Variants of a minibinder against 2-oxo-4-hydroxy-4-carboxy-5-ureidoimidazoline decarboxylase

The binder covered a mostly helical surface of 2-oxo-4-hydroxy-4-carboxy-5-ureidoimidazoline decarboxylase from Actinomycetes, where alanines, leucines and a methionine lay among polar and charged side chains. All structures and effects on binding described here were computed, not measured.

Target sequence: MDLNEFNRLPADDARTALRPCLDVDRWIDGVVEARPYPDAESAVEAARTSANPLSDDEINQAMSHHPRIGEKSKGSGAEAAHSSREQAGLGALGGDVQKRLAAGNAAYEERFDRVFLIRAAGRDPEEILGELNRRMANTAADELAEVGEQLIQIAALRLEGLLV

Starting binder sequence: MTEEERLEIVGAAYQALKEKVAEHGKDPDAIAEGVVERAYELTDPEQRVHFLRAALGFLEAFGFGLSPEQVERMAERFEEVIRSQ

Co-folded model of the target and the binder:
Amino acid sequence: MDLNEFNRLPADDARTALRPCLDVDRWIDGVVEARPYPDAESAVEAARTSANPLSDDEINQAMSHHPRIGEKSKGSGAEAAHSSREQAGLGALGGDVQKRLAAGNAAYEERFDRVFLIRAAGRDPEEILGELNRRMANTAADELAEVGEQLIQIAALRLEGLLV
Amino acid sequence: MTEEERLEIVGAAYQALKEKVAEHGKDPDAIAEGVVERAYELTDPEQRVHFLRAALGFLEAFGFGLSPEQVERMAERFEEVIRSQ
Repeated sequence: MDLNEFNRLPADDARTALRPCLDVDRWIDGVVEARPYPDAESAVEAARTSANPLSDDEINQAMSHHPRIGEKSKGSGAEAAHSSREQAGLGALGGDVQKRLAAGNAAYEERFDRVFLIRAAGRDPEEILGELNRRMANTAADELAEVGEQLIQIAALRLEGLLV
Repeated sequence: MTEEERLEIVGAAYQALKEKVAEHGKDPDAIAEGVVERAYELTDPEQRVHFLRAALGFLEAFGFGLSPEQVERMAERFEEVIRSQ
């Protein structure tokens, strides 16, 4: 939808359009309440700052919508379409790197008891593995904070795509 | 073993690998023995197995700059210790 259409939506319709970007009411409300936006870039900037930092409960709620990195989404809804676009570059590489990503995802889940989340758009698989390794050294609290930042970055990209 | 203890053991295994690689460079035997020594700080055999299996996973995923032959040598040592529990 274009920006003017988004700015004119009734609040409940705007909330519904934002939920696939980040399923966190405080974030959604902040983006809706700051309307109207003068341009799409201003809306995307609001998405980066709304509800940041997320609370631990907000992060855990939002994480229920994310597949493992390197795995294809199984659904056909708005969330599945976002996830497929966000991982498009990873699916082109096979063999050794896919095996290492699978091992890294499994190791991360054993360490932190959640799927590994990263803004994958614009990164190659070796960069993803490097981030996996770096974040493996985080404390539980520091890693949860990084997850929250990745959720916000992904939400901003999804809103940008919505307003195209 | 509680879920908190499980996660803590996995974190300790990652840290032990990183520290022993930094300490011993590309010496797979010295790294592996250092990691095994850290596993034996755990008094419960189930926890030692979990620790060493986590270390195997990190080694497979990240390699830590070791050759495939060096990784396999370390893996064999960890599996030997796991079997002895």

The 85-residue minibinder set its first and third helices against two stretches of the target, Lys99 to Asp113 and Leu129 to Ala137. Each step made one mutation in the parent sequence, meaning the best design up to that point, and was compared with it.

Step 1. Binder Phe58, which lay in helix 3 against target Ala107 and Met136, was changed to His. The mutation was predicted to weaken binding and was dropped. No reliable binding mode emerged, possibly because the polar imidazole was a poor partner for these nonpolar side chains.

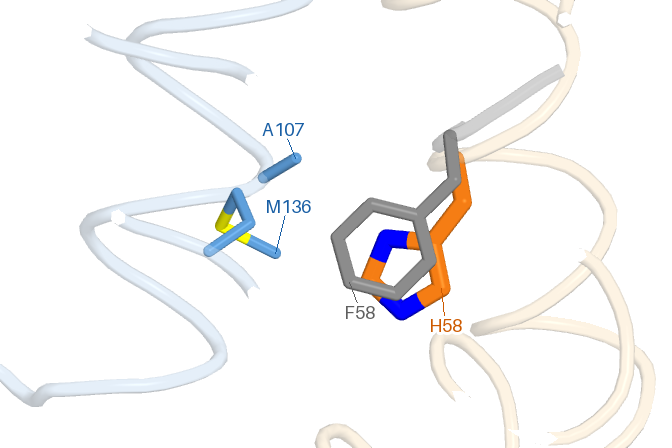
Phe58 to His beside target Ala107 and Met136, with the old side chain in gray, the new one in orange and target residues in blue. These views use one predicted model apiece and draw its polar contacts as dashes; the text goes by what most predictions agree on, which may be fewer bonds.

Step 2. Glu60 to Met replaced a helix 3 residue that rested on target Ala103. The variant came out behind in the prediction, and Glu60 stayed. Its placement on the target was uncertain. A long hydrophobic side chain may have been unsuitable so near the charged target Lys99.

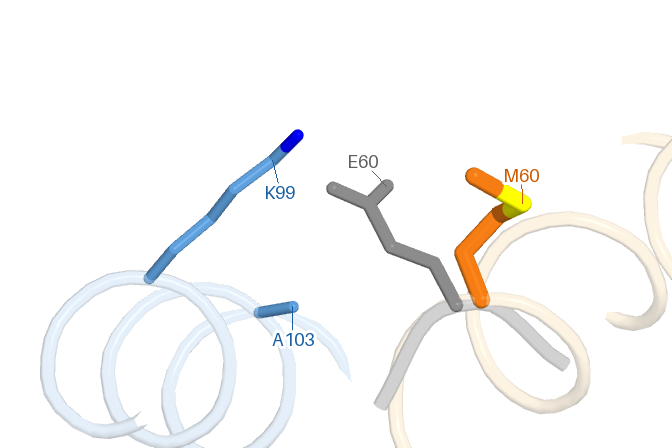
Glu60 to Met, overlaid on the parent pose, with target Lys99 and Ala103.

Step 3. In binder helix 1, Ile9 had no consistent contact with the target and was mutated to Leu. Predicted binding weakened, so the parent sequence was kept. The complex could not be modelled with confidence, and the contacts offered no explanation.

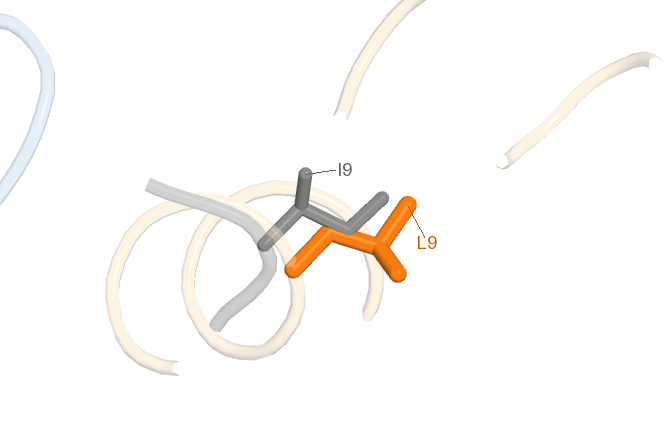
Ile9 to Leu, with no target residue near enough to be drawn.

Step 4. Tyr14 to Ile altered a helix 1 residue that hydrogen-bonded to target Asn133, including its backbone, and lay against Met136 and Ala137. This variant fell behind in the prediction and was set aside. It had no well-defined position on the target. An isoleucine side chain cannot form hydrogen bonds and lacks the ring's reach, either of which could account for the loss.

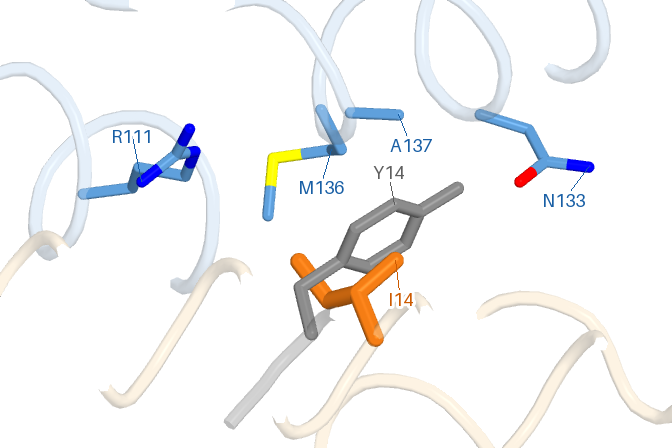
Tyr14 to Ile, with target Arg111, Asn133, Met136 and Ala137.

Step 5. Binder Phe62, nestled against target Leu132, Asn133 and Met136 from helix 3, became Leu. The change was predicted to weaken binding and was not kept. No dependable model of the complex resulted. Since leucine is also hydrophobic, the size or flat face of the ring probably mattered.

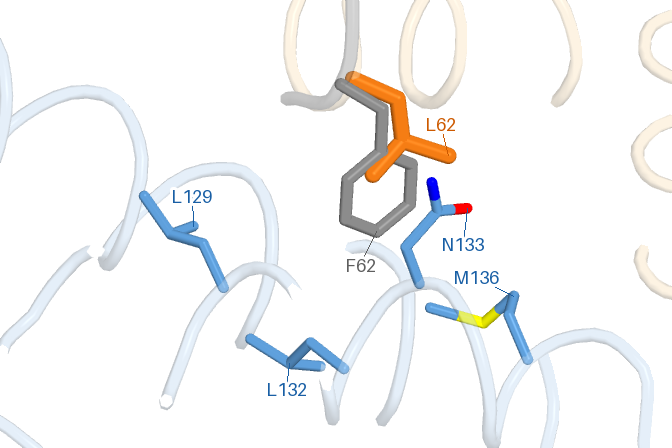
Phe62 to Leu, overlaid on the parent pose, with target Leu129, Leu132, Asn133 and Met136.

Step 6. Gly57 to Leu changed a helix 3 position that made no lasting contact with the target. The variant came out ahead in the prediction and became the parent sequence. Leu57 lay across target Ala103, Ala106 and Ala107. These small side chains presumably left a shallow nonpolar patch for leucine to cover, and replacing glycine may also have steadied the binder's helix.

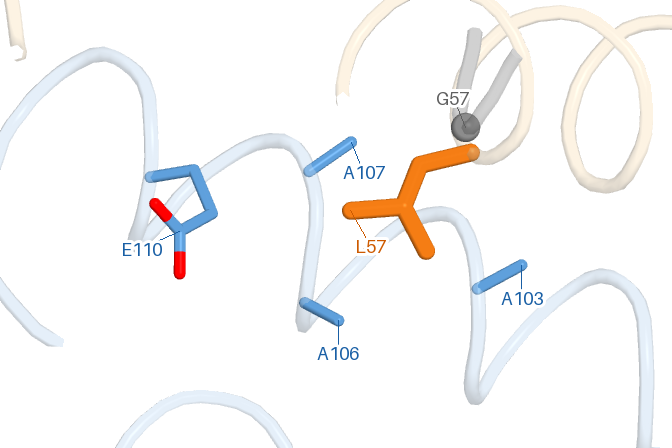
Gly57 to Leu, with target Ala103, Ala106, Ala107 and Glu110.

Step 7. Binder Glu60, in contact with target Ala103, was mutated to Ala. Predicted binding was about the same, and the parent sequence stood. The binder shifted on the target, with Ala60 only grazing target Arg100 and Ala103. The glutamate's charge therefore seemed dispensable, which suggested that step 2 reflected the methionine introduced more than the carboxylate removed.

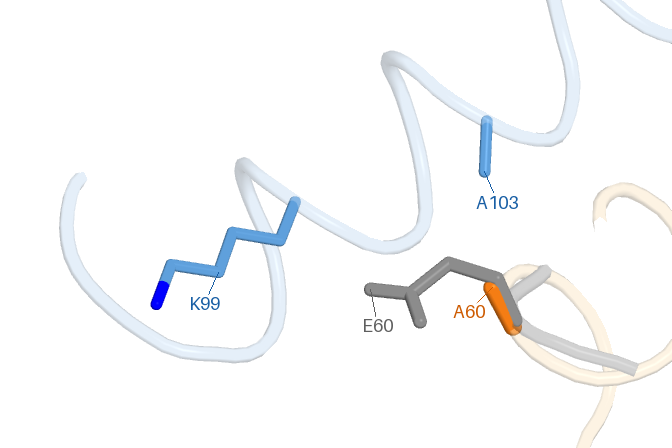
Glu60 to Ala, with target Lys99 and Ala103.

Step 8. Phe62 to Ser exchanged the binder ring that met target Leu132, Asn133 and Met136 for a small polar group. The prediction put this variant far behind, and it was discarded. No convincing bound arrangement was found. Serine was probably too short and too polar to cover the target's leucine and methionine.

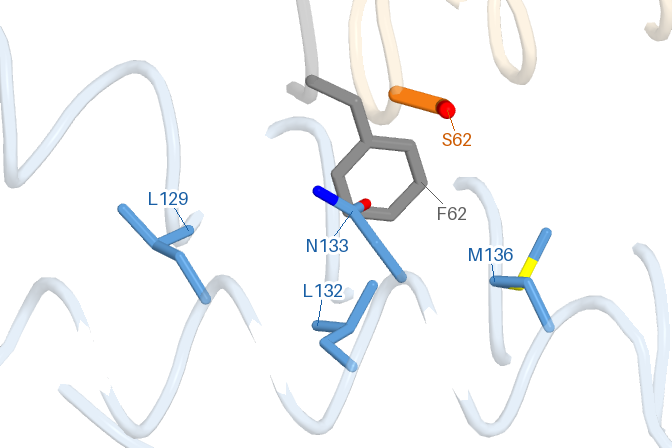
Phe62 to Ser, with target Leu129, Leu132, Asn133 and Met136.

Step 9. Lys18 of binder helix 1, which just brushed target Ala137, was changed to Asp. The variant came out roughly level in the prediction, and Lys18 was retained. Asp18 made no persistent contact with the target, so the position was apparently too peripheral for a charge reversal to matter.

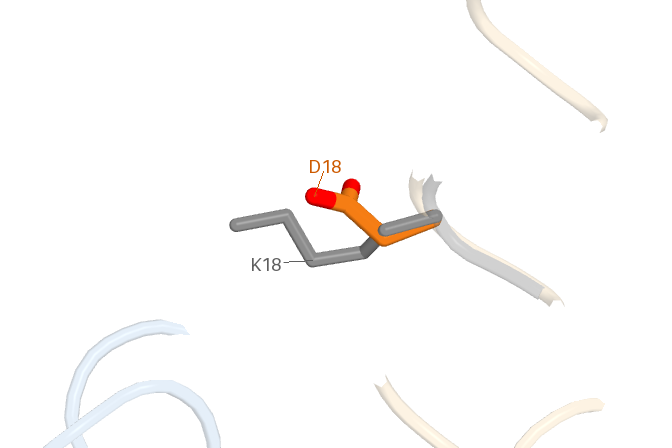
Lys18 to Asp, with the parent binder overlaid on the new pose and no target residue near enough to be drawn.

Step 10. Val10 to Tyr replaced a helix 1 residue that sat against target Glu110 and Arg111. The mutation was predicted to weaken binding greatly and was not carried forward. The binder could not be placed reliably, perhaps because a space that fitted valine had no room for an aromatic ring.

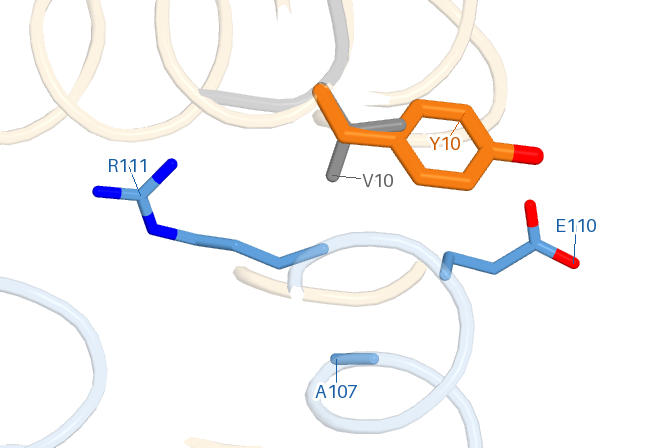
Val10 to Tyr, overlaid on the parent pose, with target Ala107, Glu110 and Arg111.

Step 11. Binder Phe62 was mutated to Asn at its contact with target Leu132, Asn133 and Met136. Computed binding was much weaker, and Phe62 remained. The bound geometry was again unresolved. Together, the leucine, serine and asparagine variants suggested that this patch needed a large, nonpolar and probably aromatic partner.

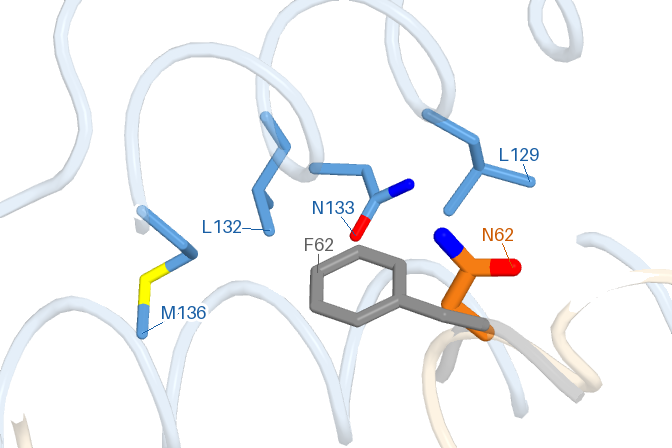
Phe62 to Asn, with target Leu129, Leu132, Asn133 and Met136.

Step 12. Val10 to Asn changed the binder side chain lying on target Glu110 and Arg111. This variant came out far behind in the prediction and was dropped. It gave no trustworthy complex. Asparagine is close to valine in size, so polarity or shape was the likelier cause. Valine may have fitted against the nonpolar stems of those charged target residues.

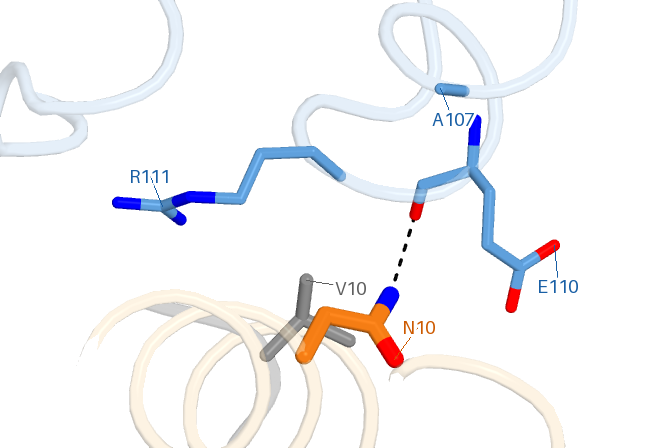
Val10 to Asn, with target Ala107, Glu110 and Arg111.

Step 13. Leu7 in binder helix 1, which touched target Arg111 and the loop residue Asp113, became Lys. The mutation was predicted to strengthen binding and joined Leu57 in the parent sequence. Lys7 kept only the contact with Arg111, and binder Glu3 no longer lay close to the like-charged target Asp113. A better local charge balance was a plausible reason, although Lys7 formed no salt bridge with the target.

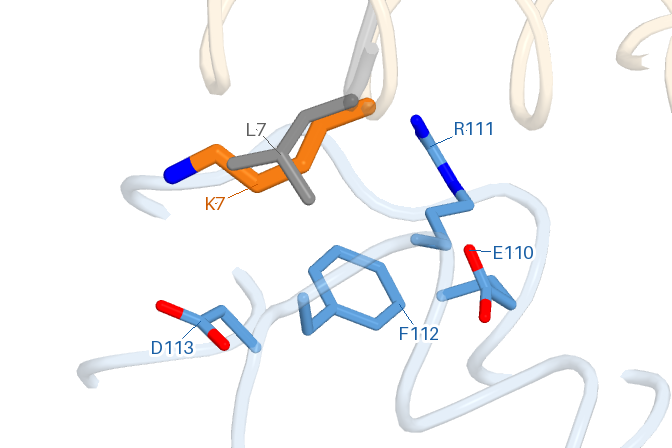
Leu7 to Lys, with target Glu110, Arg111, Phe112 and Asp113.

Step 14. Binder Tyr14, hydrogen-bonded to target Asn133 and resting on Met136 and Ala137, was changed to Ala. Predicted binding weakened sharply, so the tyrosine was kept. The model gave no clear binding position. Like isoleucine, alanine offered neither hydroxyl nor ring, and these variants could not distinguish which feature mattered more.

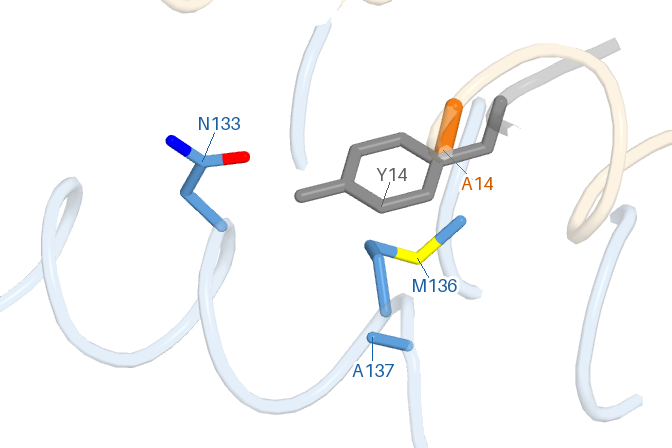
Tyr14 to Ala, with target Asn133, Met136 and Ala137.

Step 15. Phe58 to Met replaced the helix 3 ring that contacted target Ala107 and Met136. The variant came out ahead in the prediction and was adopted. Met58 touched only Met136, while binder Tyr14 gained close packing against target Asn133. A flexible nonpolar chain may have let the neighbouring interface settle. Given the histidine result, hydrophobicity appeared more important here than a ring.

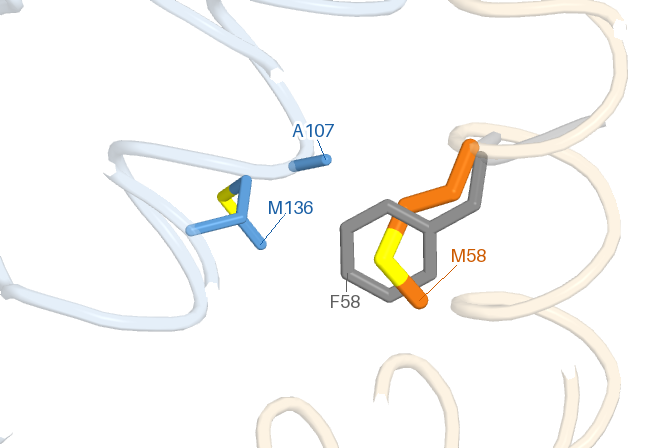
Phe58 to Met, with target Ala107 and Met136.

The best design of the series combined Leu7 to Lys, Gly57 to Leu and Phe58 to Met, and came out far ahead of the start in the prediction.

Final binder sequence: MTEEERKEIVGAAYQALKEKVAEHGKDPDAIAEGVVERAYELTDPEQRVHFLRAALLMLEAFGFGLSPEQVERMAERFEEVIRSQ

Its interface was modelled with confidence. It also included a salt bridge from binder Arg6 to target Glu110 and a backbone hydrogen bond from binder Ala61 to target Arg100, neither traceable to a particular mutation.

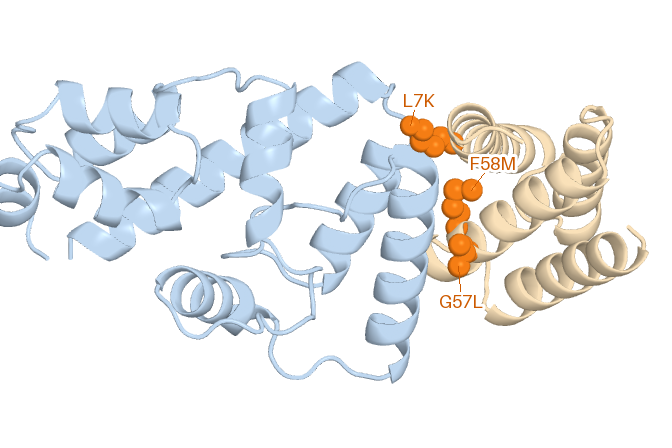
The whole final complex, with the target in pale blue, the binder in pale orange and side chains that differ from the start as orange spheres.

Overall, the predictions favored a largely nonpolar interface carried by binder positions 10, 14, 57, 58 and 62. On helix 3, they preferred leucine at 57 over the target's alanine patch, flexible methionine at 58 against target Met136, and phenylalanine at 62 against target Leu132, Asn133 and Met136. On helix 1, they preferred compact, nonpolar valine at 10 and tyrosine at 14, hydrogen-bonded to target Asn133, with lysine rather than leucine at 7, near the target's acidic residues. Aspartate at 18 and alanine at 60 were tolerated without gain. The predictions argued against smaller side chains at 14 or 62, bulky or polar ones at 10, histidine at 58, methionine at 60 and leucine at 9.